User: An arginine sits between a glycine-rich loop and a hydrophobic patch at this site on the target, a bacterial cytokinin riboside 5'-monophosphate phosphoribohydrolase.

Target: MKITVFCGSSAGNNPVYVEAAKELGTVFAKQGIELVYGGGHVGLMGTIADAVLEAGGRVHGVIPEYLQSRELAHEGLTTLEVVPDMHARKARMAELADAFVALPGGVGTLEELFEVWTWGQLGHHAKPCALYNLNGFYDALLQFARHMLDEGFIKSAHLEMIQLADTPDTLLAALKNYQAPGEKWA

Starting minibinder: GLHISFDDVDFSGMTDEEILAYVAKRAVRFIRENGASLKEQSDVLRQTRENLARKGRHEVVHEFILYFDS

Predicted starting complex, target first:
């Protein structure tokens, strides 16, 4: 199983984010889950990658060619895949994955999440999209998504695609039990 | 705190990709050479992004965000 994790090079203002990234990475390795990510080694991005590798797991990084360097790329990765540009990197990270997880992060993390959520709504994939909701980080986003539904700008099926978890066990259970809205009778 | 500046750098004649590669490498090398804490790493990356914005390189800022926040 391959999971693409969207996360940033910022570690946030609470040690819980770094601690959770380490825990999640360790659990991925122990469960035989391969991490797919942006290929960097700074902040939460580096933290989860290091945790997977230290626990004996596999990590697949994807970087654009013009950013390929010893300074930027994580040197210890199982696989470092080089793609032509940033658009190809986003597409490749989505293509490799069986599931998507967004850690707490900024607008770049959300841009990646919303892209894969939109593609799922269009039927381009049937893969689960999860929010790793540490300390209620995503509560405001979910409240606003519910508001979009209540005001008629999205459908309940679209909102049902988003999974929530705040522990590795609940995350993996949600991803493994996921059924795309159009396939509930199958 | 750690401070990084690009005021002495001339980006004339460089493509957006060349500019991004240059500032990203410098920022990350600076982080590692100084043994930066996680907070200091975040601060250096923020300062780099702000330097690019002040120079009017908004397309580069967008790709910087995508690389470092995704």
């Amino acid at each position: 199983m391959k999971i693409t994790v969207f996360c940033g090079s910022s570690a946030g203002n609470n040690p819980v984010y770094v601690e959770a990234a380490k825990e999640l990475g360790t659990v991925f390795a122990k469960q035989g889950i391969e991490l797919v990510y942006g290929g960097g080694h700074v902040g939460l991005m580096g933290t989860i990658a290091d945790a997977v590798l230290e626990a004996g797991g596999r990590v697949h990084g994807v970087i654009p060619e013009y950013l390929q360097s010893r300074e930027l790329a994580h040197e210890g990765l199982t696989t470092l895949e080089v793609v032509p540009d940033m658009h190809a990197r986003k597409a490749r990270m989505a293509e490799l994955a069986d599931a998507f997880v967004a850690l707490p992060g900024g607008v770049g993390t959300l841009e990646e999440l919303f892209e894969v959520w939109t593609w799922g709504q269009l039927g381009h994939h049937a893969k689960p999209c999860a929010l790793y909701n540490l300390n209620g980080f995503y509560d405001a986003l979910l409240q606003f998504a519910r508001h979009m539904l209540d005001e008629g700008f999205i459908k309940s099926a679209h909102l049902e695609m988003i999974q929530l978890a705040d522990t590795p066990d609940t995350l993996l259970a949600a991803l493994k039990n996921y059924q795309a809205p159009g396939e509930k009778w199958a | 705190g750690l401070h990084i500046s690009f005021d002495d750098v001339d980006f004339s004649g460089m493509t957006d990709e060349e500019i991004l590669a240059y500032v990203a490498k410098r920022a990350v090398r600076f982080i590692r050479e100084n043994g930066a804490s996680l907070k200091e790493q975040s601060d250096v990356l923020r300062q780099t992004r702000e330097n690019l914005a002040r120079k009017g390189r908004h397309e580069v800022v967008h790709e910087f965000i995508l690389y470092f926040d995704s």

How do they meet?

Expert: All structures and outcomes here are computed, not measured, and real binding may differ. That arginine, Arg89, hydrogen-bonds to the backbone of the binder's third helix. The first helix lies against target Tyr66, Leu67 and Leu72, and the second against target Ser10 and Ala11.

User: What happens when the binder changes Ile31 to Val, Leu38 to Tyr and Leu45 to Ile?

Expert: Computed binding goes down. In the second helix, Tyr38 keeps target Ala11 and Val18 but loses Gly43. The other two positions only graze the target to begin with, though no change is tested alone.

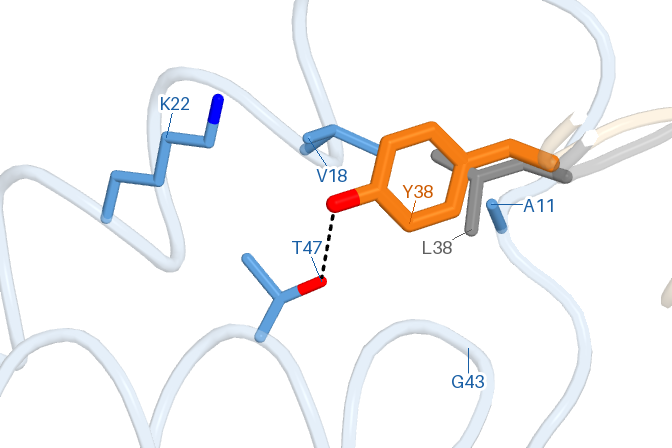
Leu38 to Tyr, old side chain gray and new orange, with target Ala11, Val18 and Gly43 in blue. These views use one predicted model apiece and draw its polar contacts as dashes; only those that persist from model to model count as bonds in the text.

User: And Ser42 to Val?

Expert: The predicted effect is negative. Valine still touches target Ser10 but cannot hydrogen-bond to it, suggesting that a small hydroxyl suits this loop.

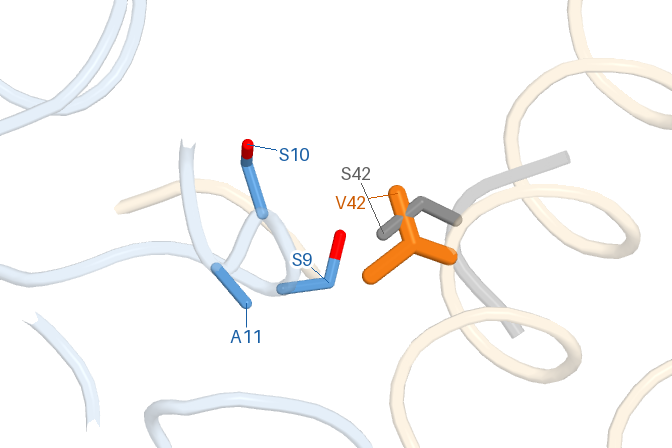
Ser42 to Val beside target Ser9, Ser10 and Ala11.

User: What about Glu63 to Leu, Tyr67 to Phe and Asp69 to Ser, in the third helix?

Expert: This is a better predicted binder and becomes the parent, the design that further changes build on. Leu63 trades a hydrogen bond to target Tyr66 for hydrophobic contact with Met86. Phe67 leaves target Pro64 and reaches Leu72, while Ser69 shifts its backbone bonding from target Thr109 to Cys7. This round cannot divide the credit.

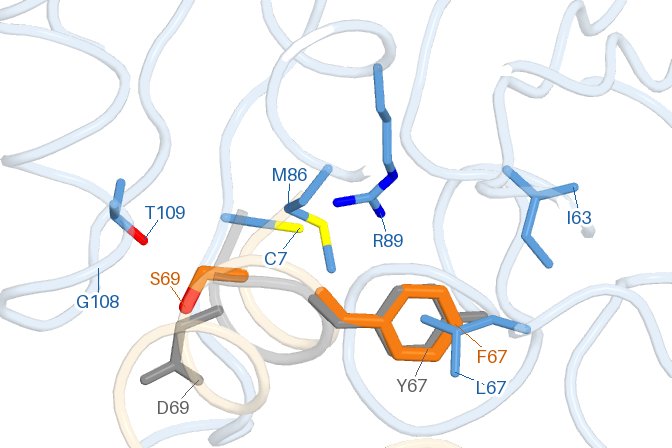
Tyr67 to Phe and Asp69 to Ser with target Cys7, Met86, Arg89 and Thr109.

User: Leu20 to Ala, Leu66 to Ala and Phe68 to Val?

Expert: Predicted binding is much weaker than the parent's. Ala20 loses target Leu67, Ala66 loses target Glu111, and Val68 loses target Val42 and a backbone bond to Ser9. Shrinking three side chains together probably leaves the interface underfilled.

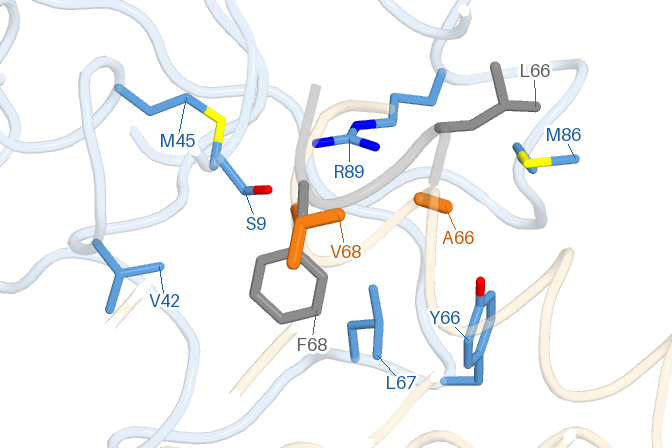
Leu66 to Ala and Phe68 to Val with target Ser9, Val42 and Met86.

User: How do Ser42 to Tyr, Phe67 to Ile and Ser69 to Asn fare?

Expert: Computed binding goes down sharply. Tyr42 drops the hydrogen bonds to the target backbone at Ser9 and Ala11, and Ile67 lacks the ring's packing against target Ile63, Leu72 and Arg89. Asn69 adds a bond to target Glu112, apparently too little to compensate.

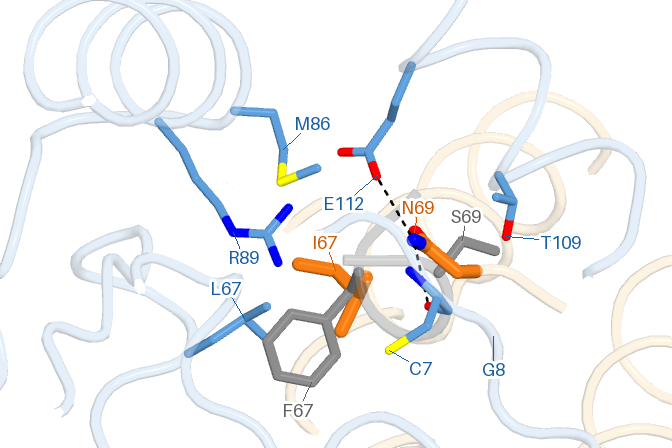
Phe67 to Ile and Ser69 to Asn with target Cys7, Arg89 and Glu112.

User: Phe68 to Tyr by itself?

Expert: It is expected to reduce affinity. The ring still meets target Val42, but binder Val28 loses that residue, and binder Leu38 and Gln41 lose target Gly43. The added hydroxyl may unsettle the fit along this loop.

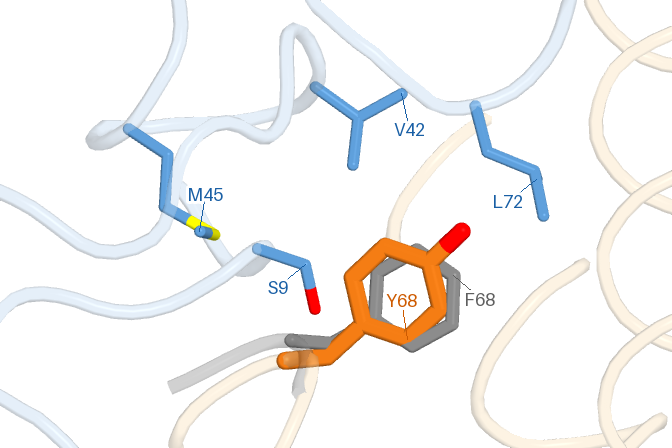
Phe68 to Tyr with target Ser9, Val42 and Met45.

User: What does Val28 to Glu do?

Expert: The predicted effect is strongly negative. In the first helix, valine rests against target His41, Val42 and Leu72. Glutamate exchanges His41 for target Glu71, putting a negative charge beside hydrophobic residues and another acid, which is probably costly.

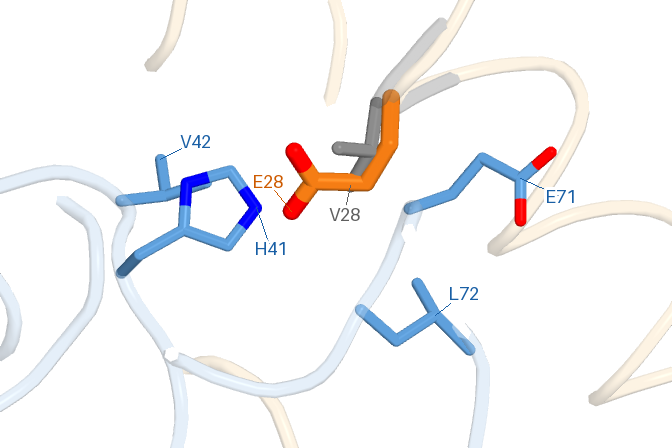
Val28 to Glu with target His41, Val42, Glu71 and Leu72.

User: Leu20 to Asp, Leu66 to His and Ser69 to Ile?

Expert: That makes a far poorer predicted binder. In the parent, these positions touch target Tyr66 and Leu67, Met86 and Glu111, and Cys7 and Gly108, respectively. The variant cannot be placed reliably, so no new contacts explain the drop.

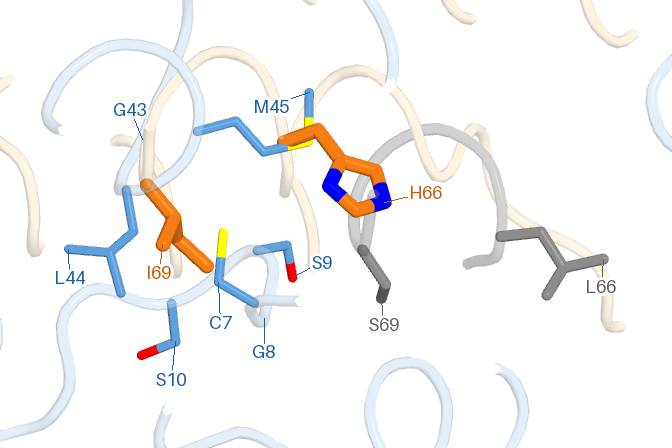
Ser69 to Ile and Leu66 to His, laid onto the parent's pose, with target Cys7, Gly8 and Ser9.

User: And Ala24 to Leu?

Expert: Computed binding goes up, and the change is kept. Alanine reaches only target Leu72, whereas leucine spans Leu67 and Leu72, plausibly filling hydrophobic space under the first helix.

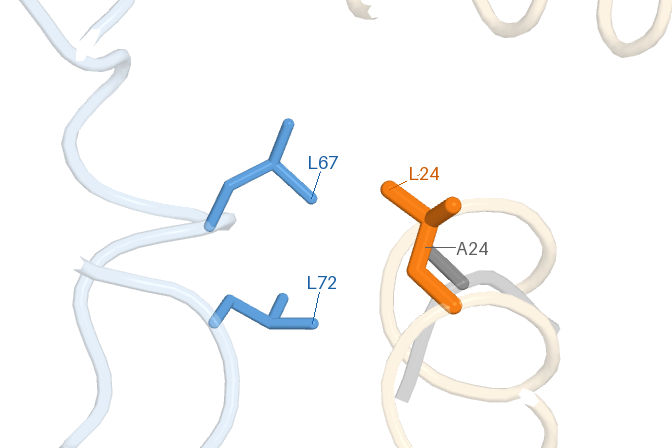
Ala24 to Leu with target Leu67 and Leu72.

User: What of Glu17 to Asp, Ser42 to Gln and Ser70 to Asn?

Expert: They are expected to reduce affinity greatly. Gln42 loses serine's hydrogen bond to the backbone of target Ala11. Yet Asp17 gains a bond to target Tyr66, and Asn70 retains target Gly38, Met93 and Glu112, so the contacts hardly explain so large a fall.

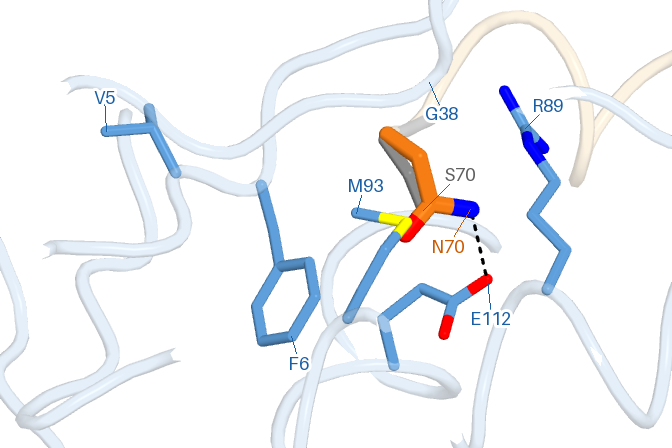
Ser70 to Asn with target Gly38, Met93 and Glu112.

User: Leu24 to Ala, Phe67 to Tyr and Ser69 to Asp?

Expert: Predicted binding is weaker with these starting residues restored. Ala24 loses target Leu67. Tyr67 bonds to the backbone of target Leu72 but gives up Met45 and Ile63, and Asp69 moves from target Cys7 back to Thr109. Lost hydrophobic contact may contribute.

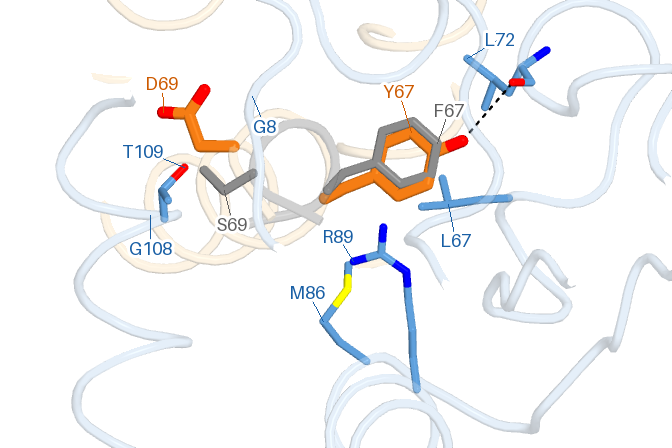
Phe67 to Tyr and Ser69 to Asp with target Leu72, Arg89 and Thr109.

User: How about Leu66 to Asp?

Expert: Computed binding is about the same, and the parent keeps leucine. Aspartate forms a salt bridge with target Lys90 but brings its charge near target Glu111 and Glu112, which leucine rests against. Attraction and repulsion may cancel.

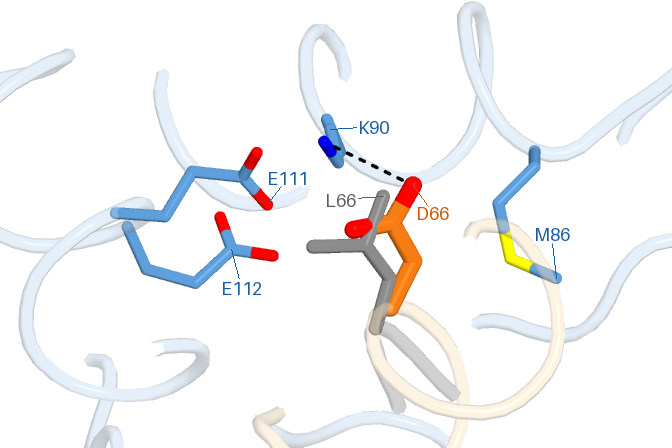
Leu66 to Asp with target Lys90, Glu111 and Glu112.

User: Leu20 to Tyr, Ile65 to Pro and Phe67 to Leu?

Expert: Predicted binding is far weaker, with no dependable placement from which to read contacts. Proline may distort the third helix, and leucine may not fill the ring's space among target Met45, Ile63, Leu67 and Met86. Added bulk beside target Tyr66 could matter too.

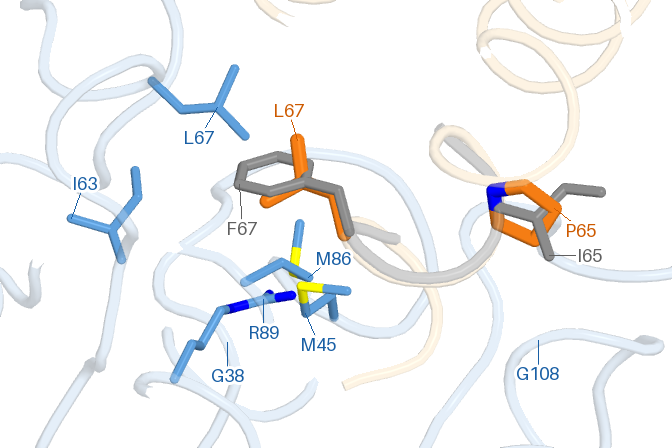
Phe67 to Leu and Ile65 to Pro with target Met45, Ile63, Met86 and Gly108.

User: What comes of Leu20 to Met, Val23 to Thr and Arg32 to Lys?

Expert: The predicted effect is positive, and all three enter the parent. Met20 keeps target Tyr66 and Leu67, and neighbouring binder Ala21 now meets that tyrosine too. Lys32 lies against target His41, where the parent's arginine has no lasting contact. Position 23 has none before or after. A snugger first helix is plausible, but no change is isolated.

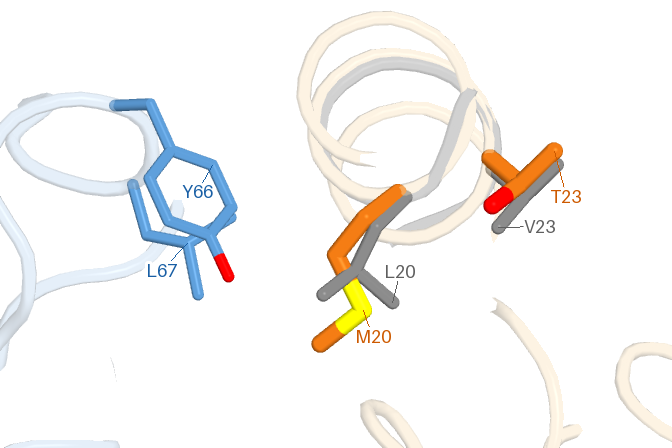
Leu20 to Met and Val23 to Thr with target Tyr66 and Leu67.

User: And Ser69 to Asp alone?

Expert: Computed binding goes down steeply, so serine stays. Aspartate bonds to the target backbone at Ser9, Gly108 and Thr109 but loses the backbone pairing with Cys7. Fitting a larger, charged group between these loops may cost more than the new bonds repay.

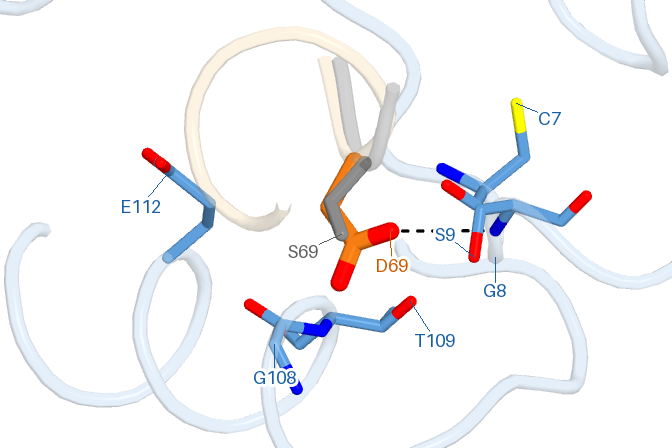
Ser69 to Asp with target Cys7, Ser9, Gly108 and Thr109.

User: Which design is best overall?

Expert: The one carrying Met20, Thr23, Leu24, Lys32, Leu63, Phe67 and Ser69, a far better predicted binder than the start.

Its sequence: GLHISFDDVDFSGMTDEEIMAYTLKRAVRFIKENGASLKEQSDVLRQTRENLARKGRHEVVHLFILFFSS

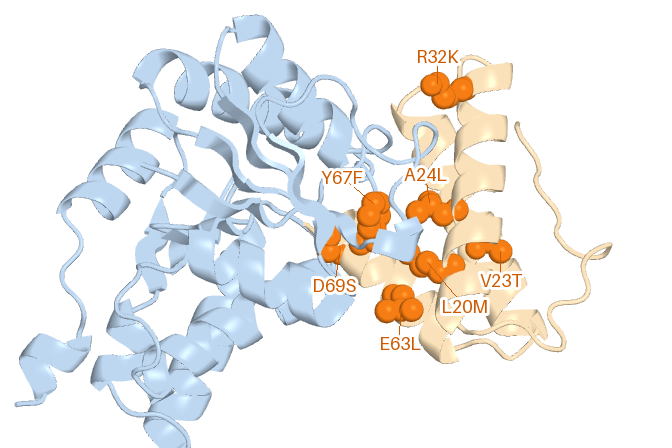
The final complex, target pale blue and binder pale orange, with side chains that differ from the start as orange spheres.

User: So what does this target want from a binder?

Expert: The predictions favor hydrophobic side chains at binder positions 20, 24 and 28, covering target Tyr66, Leu67, Leu72 and Val42. They favor phenylalanine at binder 67, beside target Met86 and Arg89, and at 68, against target Val42 and Met45. Small serines suit binder 42, 69 and 70, which bond to the target backbone at Ala11, Cys7 and Gly38. Single changes support binder Leu24, Val28, Ser42, Phe68 and Ser69, while the other preferences rest on grouped changes. Binder position 66 accepts leucine or aspartate.

The predictions disfavor acids at binder 28 and 69, larger residues at 42, a ring hydroxyl at 68 and, less certainly, proline in the third helix.